Substitutions in a minibinder against transcription elongation factor GreA

The target was transcription elongation factor GreA from candidate phyla bacteria.

Target sequence: MRLPKRQSHELRRDTSDEPIYLTPEGKRKLERDLLRLDTKERPEAIQDVSQAVQKGDLSENAEYQEARSRLSRIEARIHRIREKLTYAMIIKRPKSGQIDIGSVVTLSVNKSKKTYAIVGSQEVNAARGRISYVSPLGSALMGRKKGETVNVQTESGTVLYSIQDVK

Starting binder sequence: GPLTKKEKKEQKELAKSIIKKAAPGLKKLSPNTRKNIKEMIKAVALEDKKTPKQIVDEVYEPAQPLFLPKEIRTLKKVFEKFLASQ

Co-folded model of the target and the binder:
């Protein structure tokens, strides 16, 4: 009997089943970072390792280890960025008026207005108003339209949000 | 009105102190959630002159719908422990 699909699923990271979503801006940022890492930081790190090897004494073992460690971190970051760019689904803001990944939503809550962009887990920044589509608020908003209300369960009770605008 | 230059410095140092004291507990959160909570602490501290209790309460309340419930329960315990140590 083959292993259950859910058992292989449990071997993944916490968000391994979630597709990687990037906004077009997020993709462009990663492309710029990759270009800089590939064309400037990695060559400089390679040169630093080479220079450390050429010095050849005990004090330079520490210098070599630091240079090698920096190169390793740069290469790991390059690999991670390439993986994201290869497998990410690029999101755009929907035009239907329904909230989806990429929507910018203005909400009324407790007599205040809050504006949130719905993003994938990789681009969450709550302080700047970017929330995950799988968060309690994000998931409650999915598929909703301007003028609707949603209830969100929290540890402090239920919070009612009124959808004022969807862009 | 707006925070004075002295008050901004005081509130920045307060935010750093909260983050430093809460760090062991915050490490129990996922890396992305931990980063976001630290950013919220810094932002809330600079909105107005606030006590440590005001800052953590005003981070905790709006964080609840934004992060997974398991992480919010952890955050609650972290902030309660921090406040008890004040």
């Amino acid at each position: 009997m083959r292993l259950p699909k859910r058992q292989s699923h449990e071997l993944r990271r916490d968000t391994s089943d979630e597709p990687i979503y990037l906004t077009p801006e997020g993709k462009r940022k990663l492309e710029r970072d990759l270009l800089r890492l590939d064309t400037k930081e990695r060559p400089e790190a390679i040169q630093d390792v080479s220079q450390a090897v050429q010095k050849g004494d005990l004090s330079e073992n520490a210098e070599y280890q630091e240079a090698r460690s920096r190169l390793s971190r740069i290469e790991a970051r390059i690999h991670r960025i390439r993986e994201k760019l290869t497998y990410a689904m690029i999101i755009k803001r929907p035009k239907s008026g329904q909230i989806d990944i990429g929507s910018v939503v203005t909400l009324s809550v407790n007599k205040s207005k809050k504006t949130y962009a719905i993003v994938g887990s990789q681009e969450v920044n709550a302080a700047r108003g970017r929330i995950s589509y799988v968060s309690p608020l994000g998931s409650a908003l999915m598929g909703r339209k301007k003028g609707e209300t949603v209830n969100v369960q929290t540890e402090s009770g239920t919070v009612l949000y009124s959808i004022q605008d969807v862009k | 009105g707006p925070l004075t230059k002295k008050e901004k410095k005081e509130q920045k140092e307060l935010a750093k102190s909260i983050i430093k004291k809460a760090a062991p507990g915050l490490k129990k959160l996922s890396p992305n959630t931990r980063k976001n909570i630290k950013e919220m602490i810094k932002a809330v501290a600079l909105e107005d002159k606030k006590t440590p209790k005001q800052i953590v309460d005003e981070v905790y309340e709006p964080a609840q719908p934004l992060f997974l419930p398991k992480e919010i329960r952890t955050l609650k315990k972290v902030f309660e422990k921090f406040l008890a140590s004040q």

All structures and outcomes were computed rather than measured, with each effect judged by comparing predicted interfaces.

With E39M and M40F, the predicted affinity of the binder for the target fell below that of the starting design. In the binder's second helix, Glu39 had only grazed target Asn125 and Ala127, and Met40 had grazed Ala126. The new methionine lay against Ala127 and the phenylalanine against both alanines, while binder Asn36 and Leu66 also gained contacts with this loop. The added contacts did not explain the loss, and neither substitution was kept.

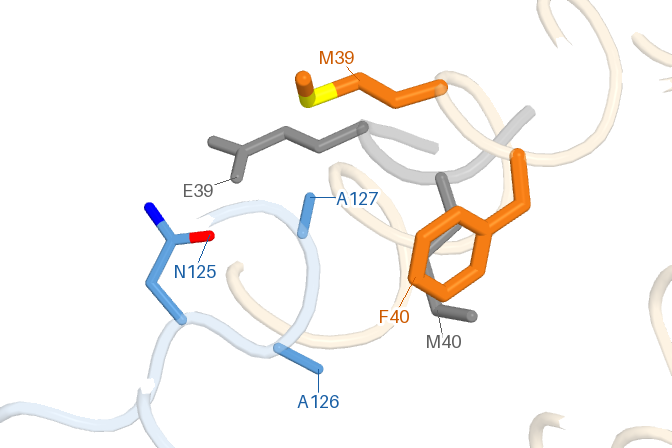
E39M and M40F, with old side chains in gray, new ones in orange, and target Asn125, Ala126 and Ala127 in blue. These views use one predicted model apiece and draw its polar contacts as dashes; the description keeps to bonds found in a majority of the models.

The variant with E39L, L66D, F67Y and R73I was predicted to bind far less avidly than the starting design. It could not be placed reliably on the target. Binder Leu66 had nestled against target Tyr116, Ile131 and Leu137, Phe67 had touched target Ala126, and Arg73 had formed a salt bridge with target Glu155. Burying a carboxylate in a hydrophobic patch and removing a salt bridge were both plausible costs, but could not be separated.

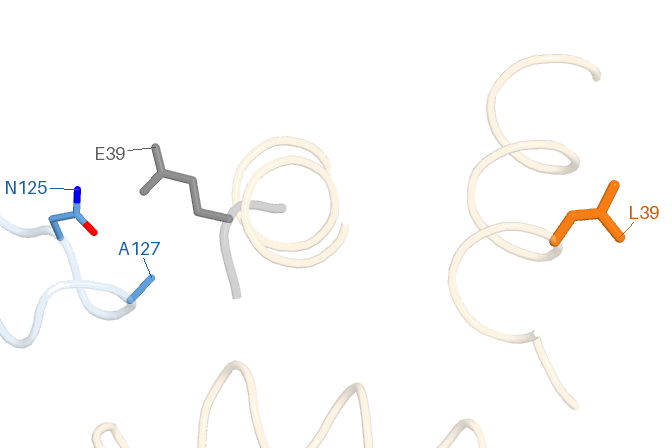
E39L laid onto the earlier design's pose, beside target Asn125 and Ala127.

Q64K sharply weakened predicted affinity relative to the starting design. Gln64, in the binder's third helix, had hydrogen-bonded to target Thr154 and Ser156 and to the backbone of Glu155 and Ser156. With lysine, the binding mode became uncertain. An amide both donates and accepts hydrogen bonds, whereas lysine only donates, which probably suited this site poorly.

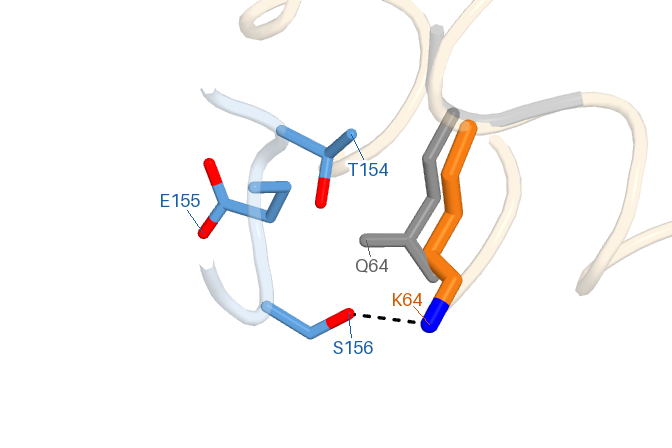
Q64K with target Thr154, Glu155 and Ser156.

With L68P, predicted affinity rose, and this became the best design so far. Leu68, in the loop between the binder's third and fourth helices, had only brushed target Val134. Proline made no consistent contact, and binder Asn36 lost its packing against target Asn125, so the contacts offered no explanation. Proline may have helped by restricting the loop's backbone.

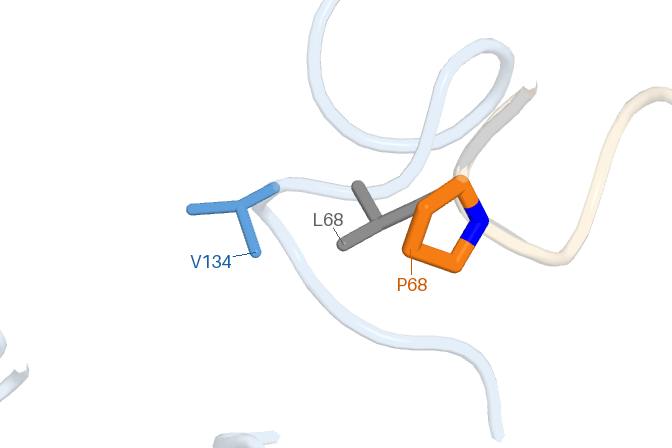
L68P beside target Val134.

The Q64K variant, now built with Pro68, was expected to bind less avidly than the best design so far. This time the lysine lay against target Thr154 and hydrogen-bonded to Ser156, and binder Met40 settled onto target Ala126. However, the hydrogen bonds to Thr154 and the target backbone were gone, again suggesting that lysine could replace only part of the glutamine's network.

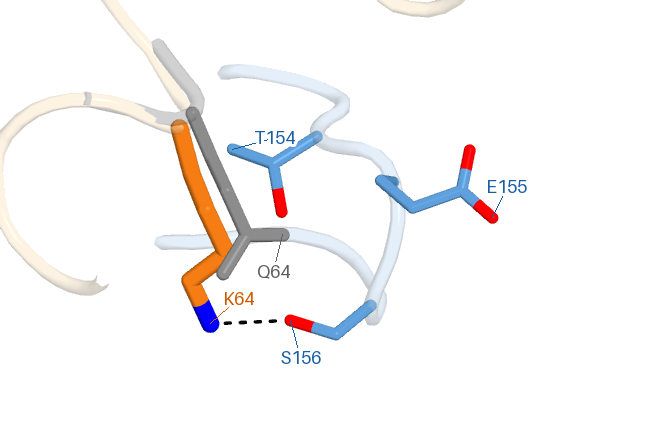
Q64K in the Pro68 binder, with target Thr154, Glu155 and Ser156.

P69I and I72M together improved predicted affinity and were carried forward. In the binder's fourth helix, Pro69 had by then only skimmed target Pro136 and Glu155, whereas isoleucine lay along Gln153, Thr154 and Glu155. Binder Ile72 had rested on Glu155, but methionine found no lasting partner. Binder Asn36 and Met40 also gained packing against target Ala126, as did Pro65 against target Tyr161. Isoleucine may have helped by covering the nonpolar parts of polar residues, although neither substitution was tested alone.

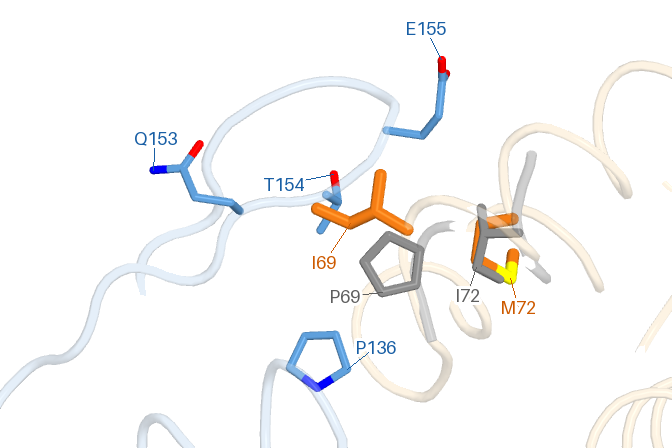
P69I and I72M with target Pro136, Gln153, Thr154 and Glu155.

With N36V, predicted affinity fell far below that of the best design so far. Asn36, in the binder's second helix, had sat against target Ala126 and hydrogen-bonded to its backbone. The valine side chain cannot make that bond, and no dependable complex emerged, suggesting that the asparagine anchored this helix to the target loop.

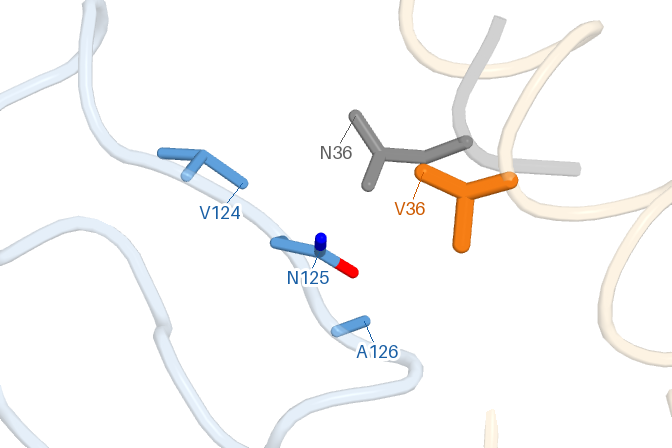
N36V with target Val124, Asn125 and Ala126.

The variant with Y60Q, L66I, P68N and I69S was predicted to bind much less avidly than the best design so far. Its position on the target was unresolved. Binder Tyr60 and Pro68 had made only glancing contacts, but Leu66 had occupied the target's hydrophobic patch and Ile69 had covered target Gln153 through Glu155. Altered branching at 66, a looser loop at 68 and a small polar residue at 69 could each have contributed.

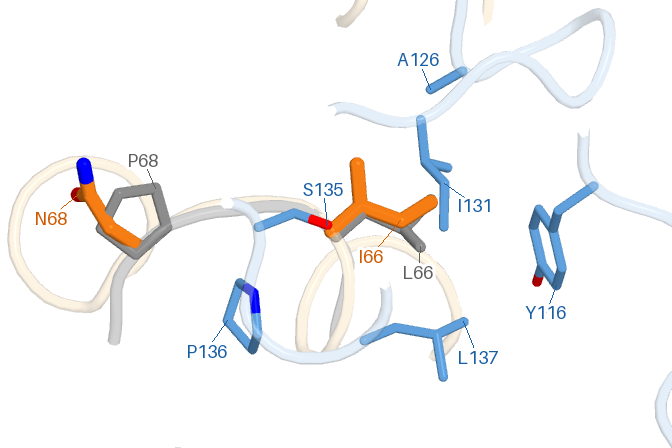
L66I and P68N with target Tyr116, Ala126, Ile131, Ser135, Pro136 and Leu137.

K20D, N32S, M40L and P62L jointly improved predicted affinity, giving a new best design so far. Position 20, in the binder's first helix, had no stable contact before or after, and Ser32 gave up the asparagine's faint touch on target Ser121 and Val124. Leu40 covered target Ala126 and Ala127 as methionine had, while Leu62, in the third helix, just reached target Lys114. Binder Pro65 lost its packing against target Thr154. These contacts did not account for the gain, though replacing Pro62 may have steadied its helix.

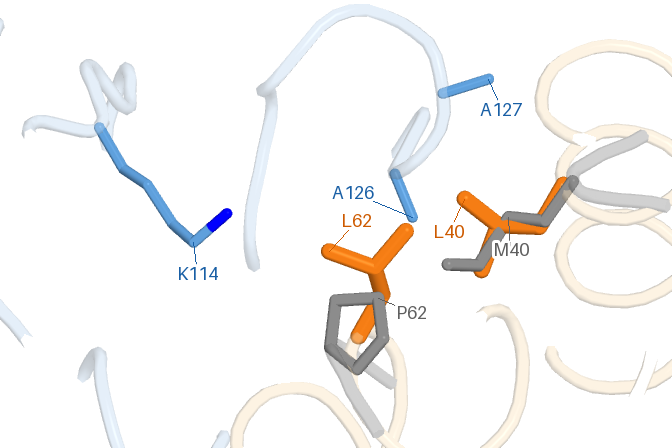
M40L and P62L with target Lys114, Ala126 and Ala127.

With L40F and I69E, predicted affinity dropped steeply from that of the best design so far. Binder Leu40 had faced target Ala126 and Ala127, and Ile69 had lain along target Gln153 through Glu155, but the new contacts could not be assigned with confidence. Glutamate may have been repelled by Glu155, and the aromatic ring may have fitted the alanine loop poorly.

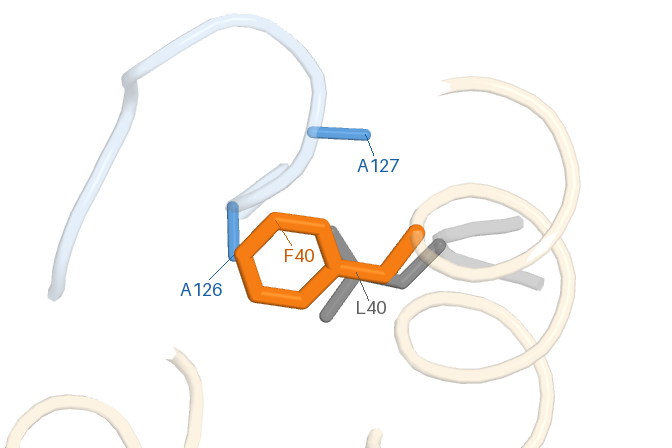
L40F with target Ala126 and Ala127.

The variant with E39V, L40F, A43Q and P65R was expected to bind far less avidly than the best design so far. No trustworthy arrangement was found. Binder Glu39 and Ala43 had scarcely reached target Ala127, while Leu40 had covered both alanines. Pro65, in the third helix, had leaned on target Tyr161 and shared a backbone hydrogen bond with Leu137. A long, charged arginine was probably awkward there, but the other substitutions could also have been responsible.

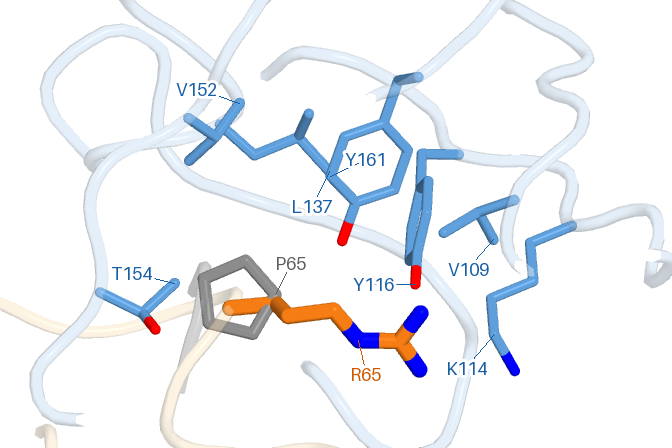
P65R laid onto the earlier design's pose, with target Val109, Lys114, Tyr116, Leu137, Val152, Thr154 and Tyr161.

P68R weakened predicted affinity relative to the best design so far. The binder's proline had lightly touched target Pro136, and arginine made no persistent contact. Proline had now outperformed both leucine and arginine as single substitutions, consistent with a role in shaping the binder's loop.

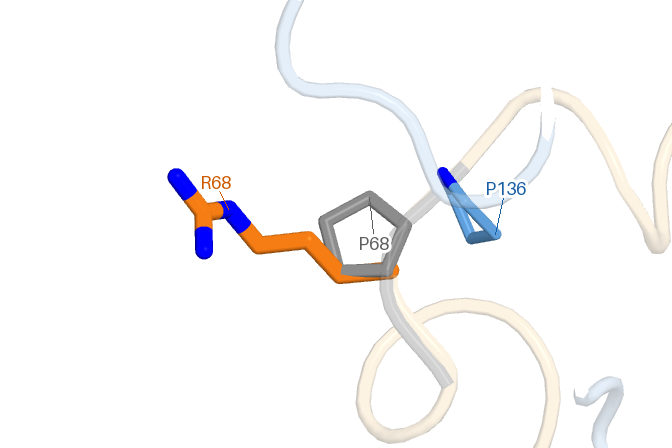
P68R beside target Pro136.

With L66M, predicted affinity stayed about where it was, and leucine was retained. Methionine kept the contact with target Ile131 but exchanged Tyr116 and Leu137 for Ala126. Meanwhile, binder Pro65 shifted its packing from target Tyr161 to Leu137. The patch apparently accommodated a flexible hydrophobic side chain of similar size by redistributing contacts.

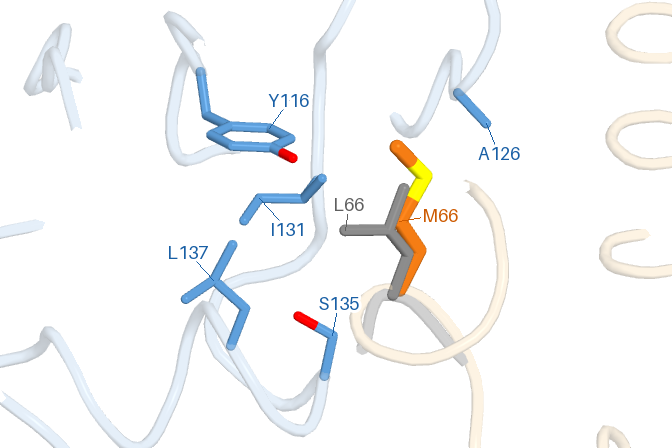
L66M with target Tyr116, Ala126, Ile131, Ser135 and Leu137.

The E39D variant was predicted to bind about as well as the best design so far, and was not carried forward. Both acidic side chains merely brushed target Ala127, as suited a position at the rim of the interface. Binder Arg73 lost its packing against target Glu155 without evident cost.

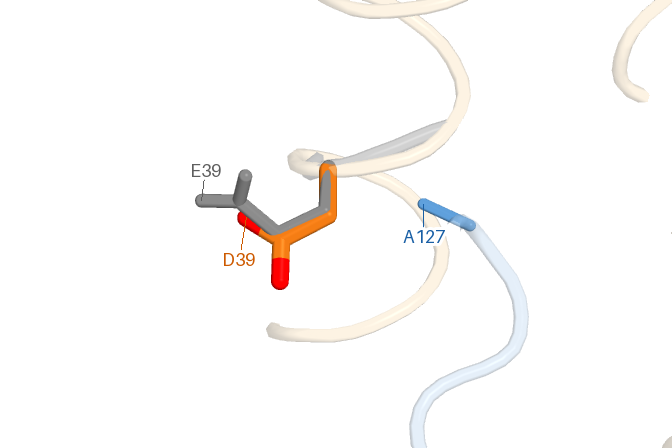
E39D beside target Ala127.

P65V lowered predicted affinity compared with the best design so far. Valine preserved the backbone hydrogen bond with target Leu137 but rested on Val152 instead of Tyr161. Although binder Ile69 gained contact with target Pro136, Asn36 lost its packing against target Ala126, and Gln64 lost hydrogen bonds to target Thr154 and the Ser156 backbone. The proline ring probably helped hold the neighboring glutamine in register.

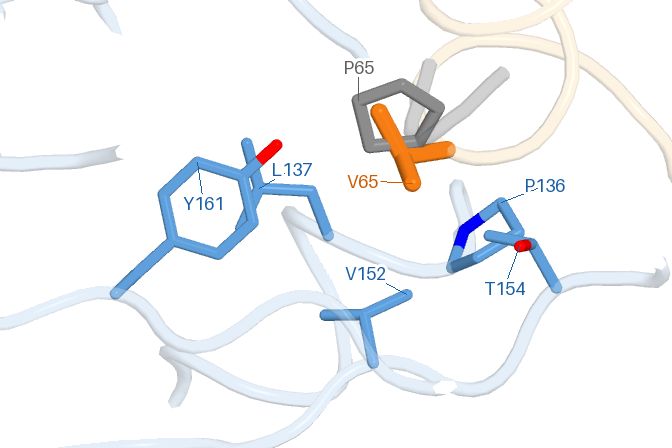
P65V with target Pro136, Leu137, Val152, Thr154 and Tyr161.

The best design overall carried K20D, N32S, M40L, P62L, L68P, P69I and I72M. It was predicted to bind far better than the starting design, and its interface was modelled with confidence.

Final binder sequence: GPLTKKEKKEQKELAKSIIDKAAPGLKKLSPSTRKNIKELIKAVALEDKKTPKQIVDEVYELAQPLFPIKEMRTLKKVFEKFLASQ

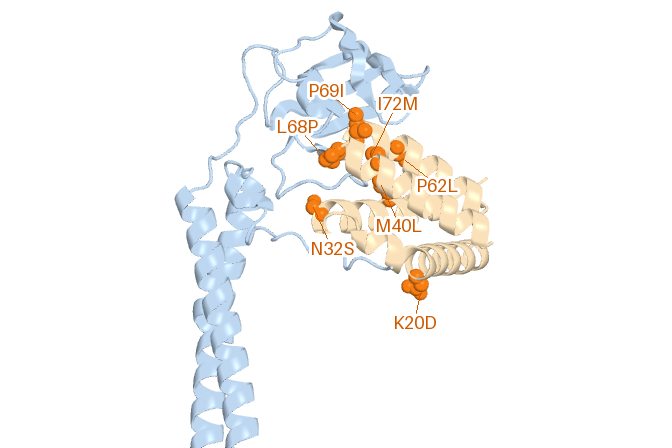
The whole final complex, with the target in pale blue, the binder in pale orange and side chains that differ from the start as orange spheres.

The predictions favored a hydrophobic center flanked by two amide anchors. At the center, binder Leu66 met target Tyr116, Ile131 and Leu137, with methionine an acceptable alternative, and Pro65 combined a backbone hydrogen bond with packing against target Tyr161. On one side, binder Asn36 bonded to the backbone of target Ala126, with Leu40 and Phe67 supplying nonpolar contact. On the other, binder Gln64 bonded to target Thr154 through Ser156. Proline was preferred at binder position 68 despite making little contact. An aliphatic side chain also appeared to suit position 69, though Ile69, like Leu40, arrived with other substitutions. In the final model, target Glu155 was surrounded by binder Tyr60 (a hydrogen bond), Lys76 (a salt bridge) and Arg73 (packing), suggesting a place for donors and positive charge.

The predictions disfavored valine at binder position 36, lysine at 64 and replacement of either Pro65 or Pro68. Less certainly, because these appeared only in combinations, they also argued against acidic residues at 66 or 69 and phenylalanine at 40.